# A minibinder for the helical face of FlgC

The surface the binder covers is a mostly helical face of FlgC, a flagellar basal-body rod protein from a Bdellovibrionales bacterium. It mixes hydrophobic, polar and charged side chains and includes a short stretch of loop. All effects on binding described here are estimated from modeled structures, and none has been tested experimentally.

Target sequence: MFGKVYDIAAAAMSANRLRINTIASNIANANTTKTDEGGPYKRKDVALRATDIQGDEFASALDRASMKSVAVAAVVEDQSEPRMVYDPAHPDADPKTGMVAMPNINPVTEMVNMLSASNAYKAAAEVVNVSKQMTQVLERLAQRF

Starting binder: SSISSKEFKSILKKLEKKFPGNKADMIDAFKQVLDDDDDDDDDGGKLSKKARQVIEVIIKFLQ

Co-folded model of the target and the binder:
Amino acid sequence: MFGKVYDIAAAAMSANRLRINTIASNIANANTTKTDEGGPYKRKDVALRATDIQGDEFASALDRASMKSVAVAAVVEDQSEPRMVYDPAHPDADPKTGMVAMPNINPVTEMVNMLSASNAYKAAAEVVNVSKQMTQVLERLAQRF
Amino acid sequence: SSISSKEFKSILKKLEKKFPGNKADMIDAFKQVLDDDDDDDDDGGKLSKKARQVIEVIIKFLQ
Repeated sequence: MFGKVYDIAAAAMSANRLRINTIASNIANANTTKTDEGGPYKRKDVALRATDIQGDEFASALDRASMKSVAVAAVVEDQSEPRMVYDPAHPDADPKTGMVAMPNINPVTEMVNMLSASNAYKAAAEVVNVSKQMTQVLERLAQRF
Repeated sequence: SSISSKEFKSILKKLEKKFPGNKADMIDAFKQVLDDDDDDDDDGGKLSKKARQVIEVIIKFLQ
């Protein structure tokens, strides 16, 4: 019982940690107009995939429909068009138009997403800590009795 | 270049406006993410240096 709850919570912690890393990269590169690939930095996102819940003790149709674990499937690039900004003094400005291709990143949205990922991480970490505490209590009782 | 310090502070003020009265909860969530980024997570991945830096600046601003 606690092993499966632990695994689901640990997977959620791992997924949200990657989301935080990805969001931090987006924030750090919100004004990066030139990358090694050419053109502006492209916003990255974390795609999630439902994974099988192991063990038949969660086998009721309602439990399986309601309590799927998640895993990271990929870090993907946002395909939205760059934001075009008129700034002829910018080193990466088009010399004919004065326009700069900027990443299509809203830093406010990214920070809201970072808070959301941090809260999800915290919630999962609390489940892990409770599961560890209960396991420790049961182990101590088994040793005495 | 990256976001300037003045722009970052302006963005954080907008974040606070959207979540008034939740400052302590936001700090706690971020601190727990930092505290859990230790030896137990070596096999499961770690926060990037950028992520730690962004989180630390956010916490400092909220305090």

The binder has 63 residues in three helices, and the starting design has no reliable modeled position on the target. Each round applies a set of swaps to the current lead, the best design so far. Swaps always name binder residues.

## The binder's long loop and surrounding helices

In round 1, the predicted outcome of Leu12Lys/Gln32Glu/Lys46Glu/Ile58Val for engagement of the target is a loss. Neither version docks convincingly, so contacts cannot explain it. The swaps put a charge in place of a helix 1 leucine and add acids to a binder already rich in aspartate.

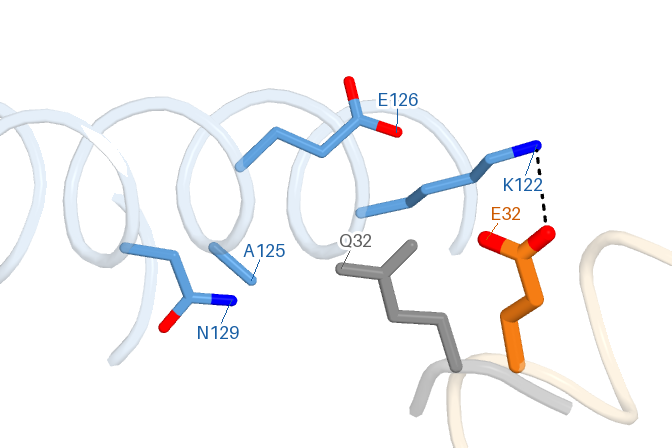
Gln32Glu with target Lys122, Ala125, Glu126 and Asn129; close-ups show the old side chain in gray, the new one in orange and target residues in blue. Throughout, dashed lines are the polar contacts of just the one model drawn; the discussion ignores those that don't recur across predictions.

Round 2's Leu47Trp/Lys50Leu variant is predicted to be a worse binder than the current lead. A larger ring in the long loop between helices 2 and 3, with a leucine in helix 3, adds hydrophobic surface but yields no defined interface.

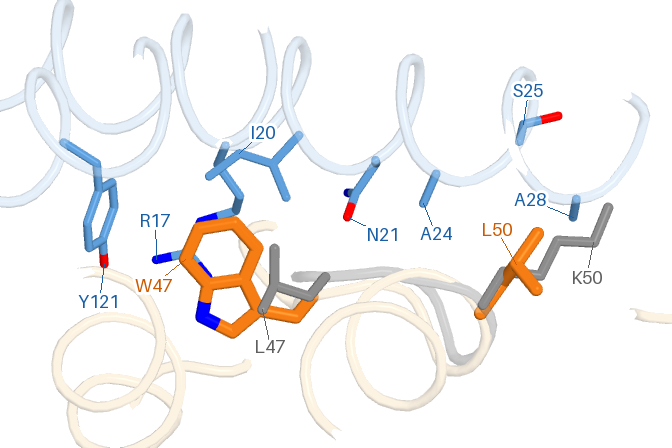
Leu47Trp/Lys50Leu with target Arg17, Ile20, Asn21, Ala24 and Tyr121.

With Ile11Arg/Phe19Pro/Lys50Ile/Ala51Leu in round 3, affinity will probably decrease. Helix 1 gains a charge, the loop after it loses an aromatic ring, and helix 3 becomes greasier. The binder's placement stays uncertain.

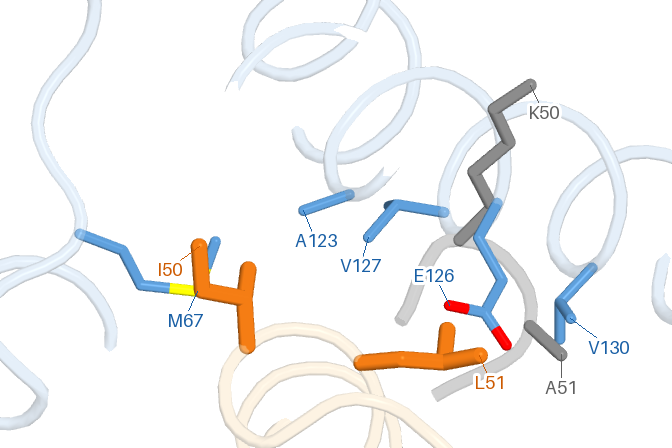
Ala51Leu/Lys50Ile with target Met67, Ala123, Glu126, Val127 and Val130, the old binder laid onto the new pose.

Round 4, Leu47Met/Ala51Gly, comes out as a predicted loss. Methionine is more flexible than leucine and glycine tends to weaken a helix, but there are no dependable contacts to check either idea against.

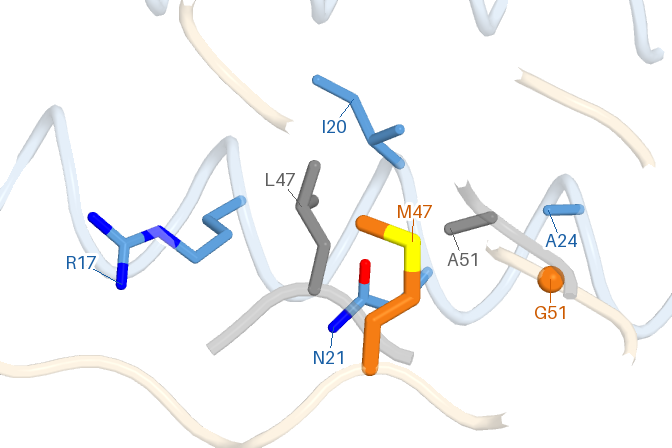
Leu47Met/Ala51Gly with target Arg17, Ile20, Asn21 and Ala24.

The Phe19Leu/Val33Gly/Leu47Ile/Lys50Met variant of round 5 is expected to bind less well than the current lead. It trims the ring at position 19, strips a side chain from helix 2 and again lacks a settled binding mode.

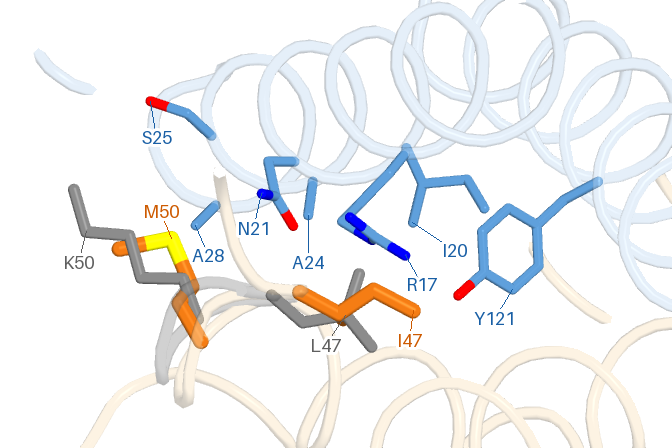
Leu47Ile/Lys50Met with target Arg17, Ile20, Asn21, Ala24 and Tyr121.

Under Val33Glu/Asp36Glu in round 6, affinity is likely to fall. Helix 2 trades a hydrophobic side chain for an acid and lengthens an existing acid. The docking is too uncertain to show why this fares worse.

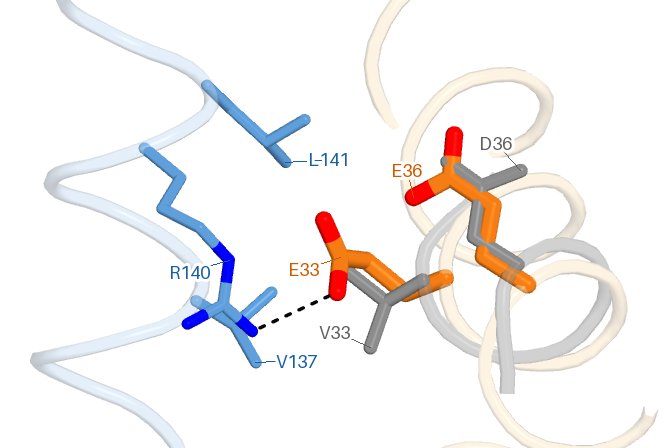
Val33Glu/Asp36Glu with target Val137, Arg140 and Leu141, the old binder laid onto the new pose.

In round 7, the computed outcome of Phe8Tyr/Asp28Tyr/Val33Trp/Ser48Tyr is a loss. Large aromatic side chains across helix 1, helix 2 and the long loop fail to fix the binder at any site. The starting design remains the current lead.

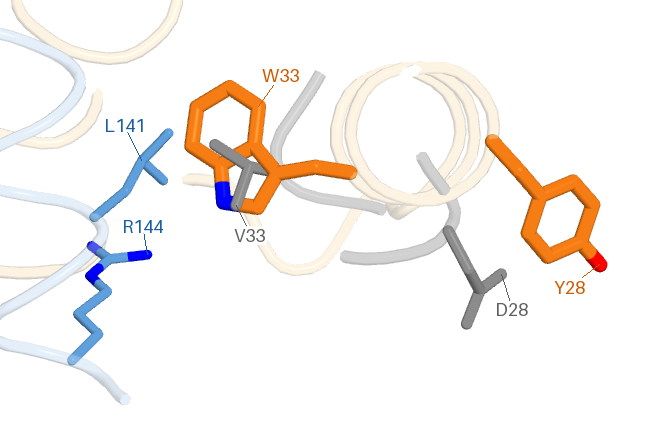
Val33Trp/Asp28Tyr with target Leu141 and Arg144, the old binder laid onto the new pose.

## Binder helices 1 and 2

Round 8's Ile11Asn/Gln32Arg variant is predicted to be a far better binder and becomes the current lead. The binder now has a defined position. Asn11 in helix 1 rests against target Pro107, Val108 and Met111, and Arg32 in helix 2 lies along target Lys122.

Neither pairing is an obvious chemical match, since a polar amide meets hydrophobic residues and one positive side chain meets another. The nonpolar stems of arginine and lysine can pack together, and removing an isoleucine may discourage competing placements. Both explanations are inferences, and the credit belongs to the pair.

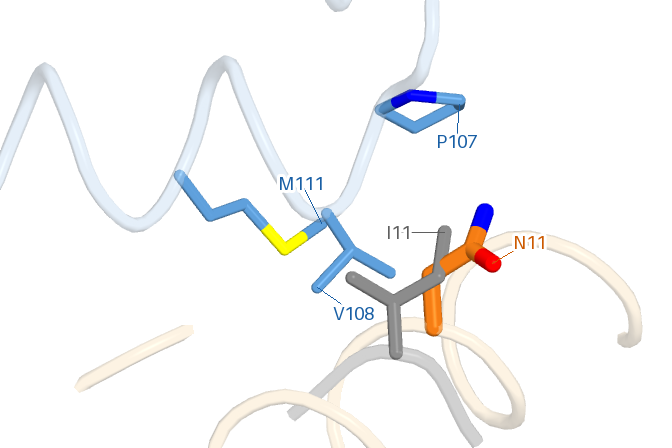
Ile11Asn with target Pro107, Val108 and Met111.

With Met26Phe/Ala29Pro in round 9, affinity will probably stay about the same, and the current lead is kept. In helix 2, Phe26 takes over methionine's contact with target Leu115. Pro29 keeps alanine's contact with target Ser118 and adds Leu115 and Asn119. However, binder Phe19 leaves target Leu115, and binder Asp28 loses its salt bridge to target Lys122. The gains and losses may cancel.

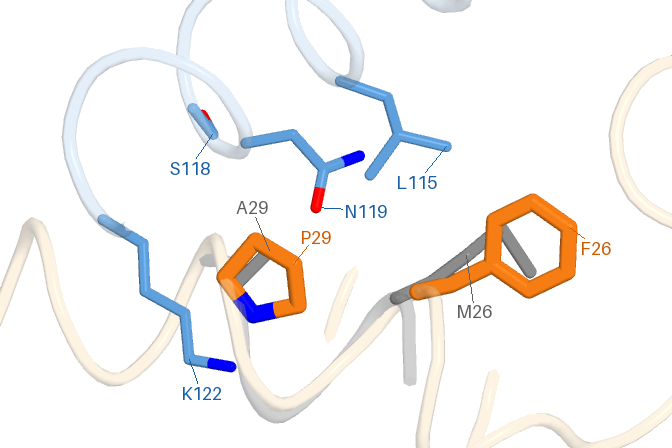
Ala29Pro/Met26Phe with target Leu115, Ser118, Asn119 and Lys122.

The modeled outcome of Met26Tyr/Val54Ala in round 10 is a loss. Tyr26 reaches target Val112 as well as Leu115, while position 54 in helix 3 moves from target Met114 to Ala28. The whole binder shifts. Its Leu15 gains target Val108, and its Ala29 gains target Leu115 and a backbone hydrogen bond to Ser118.

Helix 1 also gives up contacts: the hydrogen bond from Glu7 to target Asn31, Asn11's contact with target Met111 and Lys14's with target Val108. This reseating may cost more than it returns.

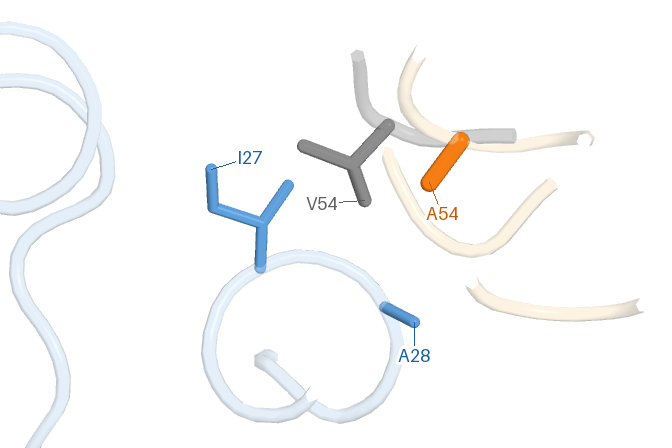
Val54Ala with target Ile27 and Ala28, the old binder laid onto the new pose.

Round 11's Lys14Tyr/Arg32Gln variant is predicted to be a far worse binder than the current lead. Tyr14 still meets target Val108 and Gln32 still meets target Lys122. Elsewhere, binder Glu7 loses its hydrogen bond to target Asn31, Leu15 leaves target Val112 and Lys18 leaves target Val108. Undoing one of round 8's swaps may be the cause, but so may a bulky ring unsettling helix 1.

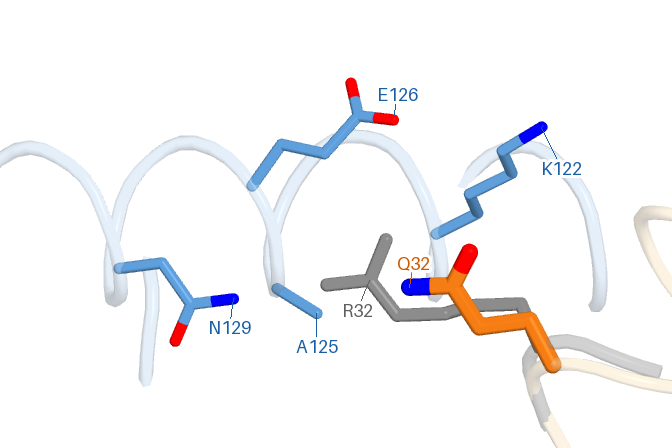
Arg32Gln with target Lys122, Ala125, Glu126 and Asn129.

After Phe30Leu/Asp43Glu in round 12, affinity is expected to stay roughly put, so neither swap is carried forward. Phe30 spans target Met114, Leu115 and Ser118, whereas the smaller leucine keeps only Leu115. In the long loop, Asp43 has no steady partner, but the longer Glu43 hydrogen-bonds to target Tyr6 and touches Met13. Binder Leu15 and Ala29 also pick up target Leu115 and Asn119, respectively. These additions plausibly offset the missing ring.

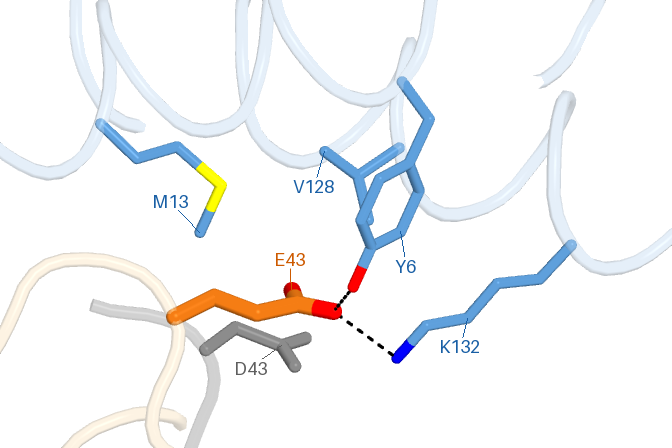
Asp43Glu with target Tyr6, Met13, Val128 and Lys132.

## The target's Asn21, Ile27 and Met111 region

In round 13, the predicted outcome of Lys46Asp/Ala51Tyr is a large loss. In the current lead, binder Lys46 makes a backbone hydrogen bond to target Asn21, and Ala51 sits against the same residue. The variant no longer docks reliably. Tyrosine may be too large for alanine's place, or another acid beside the aspartate run may disturb the loop.

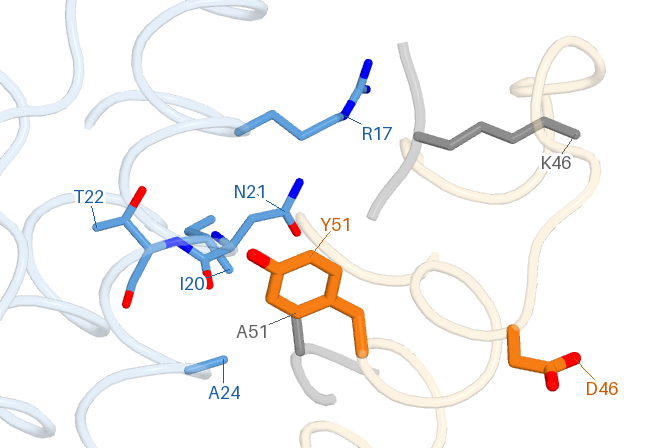
Ala51Tyr/Lys46Asp with target Arg17, Ile20, Asn21 and Ala24, the variant laid onto the earlier design's pose.

Round 14's Phe8Trp/Asp28Ala variant is modeled as a better binder and becomes the current lead. Phe8 touches target Ile27 and Met111, while Trp8 touches only Ile27. Ala28 gives up the salt bridge to target Lys122 and has no steady partner. Binder Ile3 gains target Ala30, Asp36 gains a backbone hydrogen bond to target Arg17, and Arg32 moves close to the like charge of target Lys122.

Binder Asn11, Phe19 and Met26 also lose target Met111, Val112 and Leu115, respectively, so the contacts do not readily explain the gain. Tryptophan's broad ring may suit the hydrophobic Ile27, and alanine favors a helix more than aspartate does.

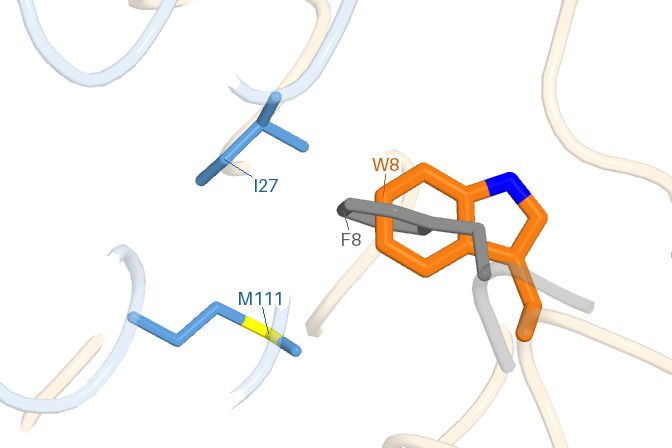
Phe8Trp with target Ile27 and Met111.

With Lys50Ala/Ile58Ala in round 15, affinity will probably drop sharply. In helix 3, Lys50 lies against target Ala28, whereas Ala50 only grazes target Ala24. Ile58 touches target Met111, which Ala58 does not steadily reach. Binder Trp8, Phe19 and Met26 recover their hydrophobic contacts, but the new contacts of Ile3, Arg32 and Asp36 from round 14 disappear. Shrinking the isoleucine may leave a hollow beside target Met111, though neither swap is tested alone.

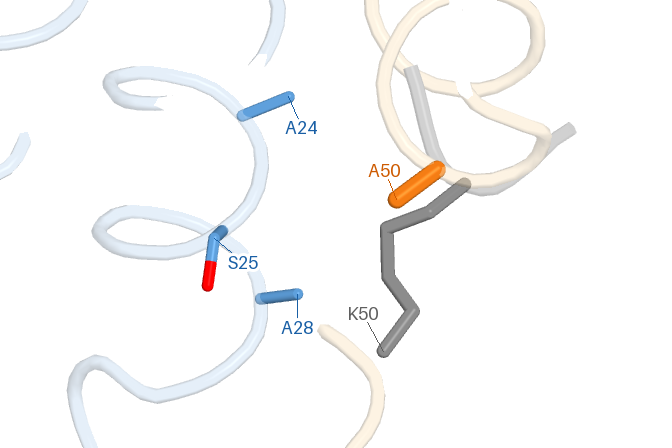
Lys50Ala with target Ala24, Ser25 and Ala28.

The computed outcome of Leu15Pro/Asp36Gly/Gly44Ile/Ser48Asn in round 16 is a large loss. The binder's position becomes uncertain again. In the current lead, Leu15 covers target Val108 and Met111, and Asp36 forms a salt bridge to target Lys122 and a backbone hydrogen bond to Arg17. Gly44 brushes target Arg17, and Ser48 hydrogen-bonds to target Asn21. Proline could break helix 1, glycine cannot form the salt bridge, and the larger loop residues could crowd the target. Any of these might account for the result.

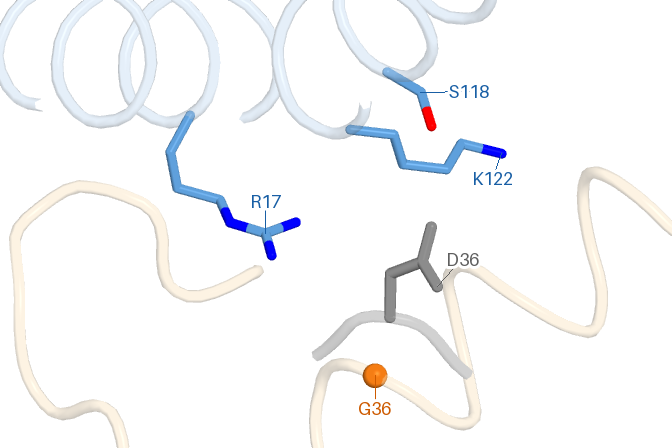
Asp36Gly with target Arg17, Ser118 and Lys122, the variant laid onto the earlier design's pose.

Round 17's Glu7Gln/Leu12Val/Lys50Ala/Val54Ala variant is predicted to be a better binder and becomes the current lead. Gln7 only skims target Asn31, giving up glutamate's hydrogen bond, while Val12 keeps leucine's contact with target Met111. Position 50 moves from target Ala28 to Ala24. Position 54 leaves target Ala24 and Ile27 and just reaches Met114.

Binder Trp8 and Asn11 regain target Met111, and Phe19 regains target Val112. Asn11 leaves target Pro107, Asp36 loses its bond to target Arg17, and Arg32's charge is no longer close to that of target Lys122. Smaller side chains may let the helices sit closer. Lys50Ala and Val54Ala each appeared in a losing variant, so their value seems to depend on context, and Ile58Ala becomes the likelier culprit in round 15.

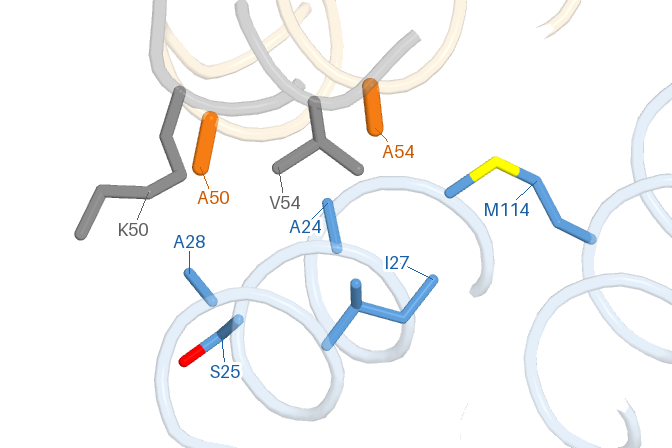
Lys50Ala/Val54Ala with target Ala24, Ser25, Ile27, Ala28 and Met114.

## The whole interface

The best design overall is that of round 17, which carries Glu7Gln/Phe8Trp/Ile11Asn/Leu12Val/Asp28Ala/Gln32Arg/Lys50Ala/Val54Ala. It is predicted to bind far better than the start, through a confidently modeled interface.

Final binder: SSISSKQWKSNVKKLEKKFPGNKADMIAAFKRVLDDDDDDDDDGGKLSKAARQAIEVIIKFLQ

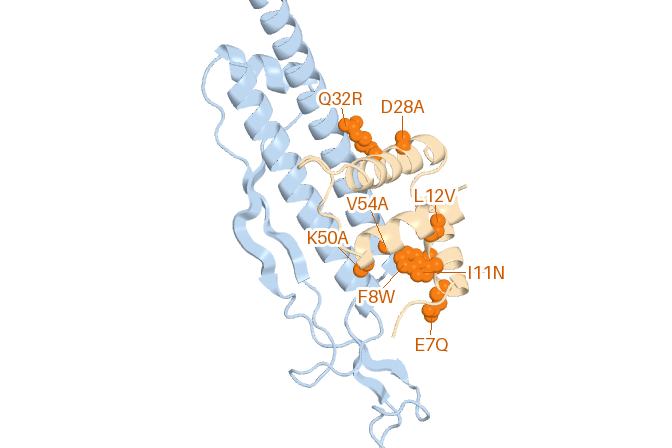
The final complex, with the target in pale blue, the binder in pale orange and side chains that differ from the start as orange spheres.

The predictions favor hydrophobic cover over target Ile27, Val108, Met111, Val112, Met114 and Leu115. The binder supplies this with aromatic rings at 8, 19 and 30 and aliphatic side chains at 3, 12, 15 and 26. Asn11 and the lysines at 14 and 18 border target Val108. Along helix 2, they favor the compact Ala29 and Val33 over target Ser118 and the long Arg32 beside target Lys122 and Ala125, best kept together with Asn11. Binder Asp36 provides a hydrogen bond to target Tyr121.

Around target Asn21 and Ala24, the models favor a close fit of small side chains: the backbone of binder Lys46 and Ser48 for hydrogen bonds, and alanines at 50 and 51. Binder Asp28's salt bridge and Glu7's hydrogen bond appear dispensable. Although each was tried only alongside other swaps, the predictions argue against bulky residues at 14 or 51, proline at 15, glycine or glutamate at 33, glycine at 36, an acid at 46 and shortening Ile58.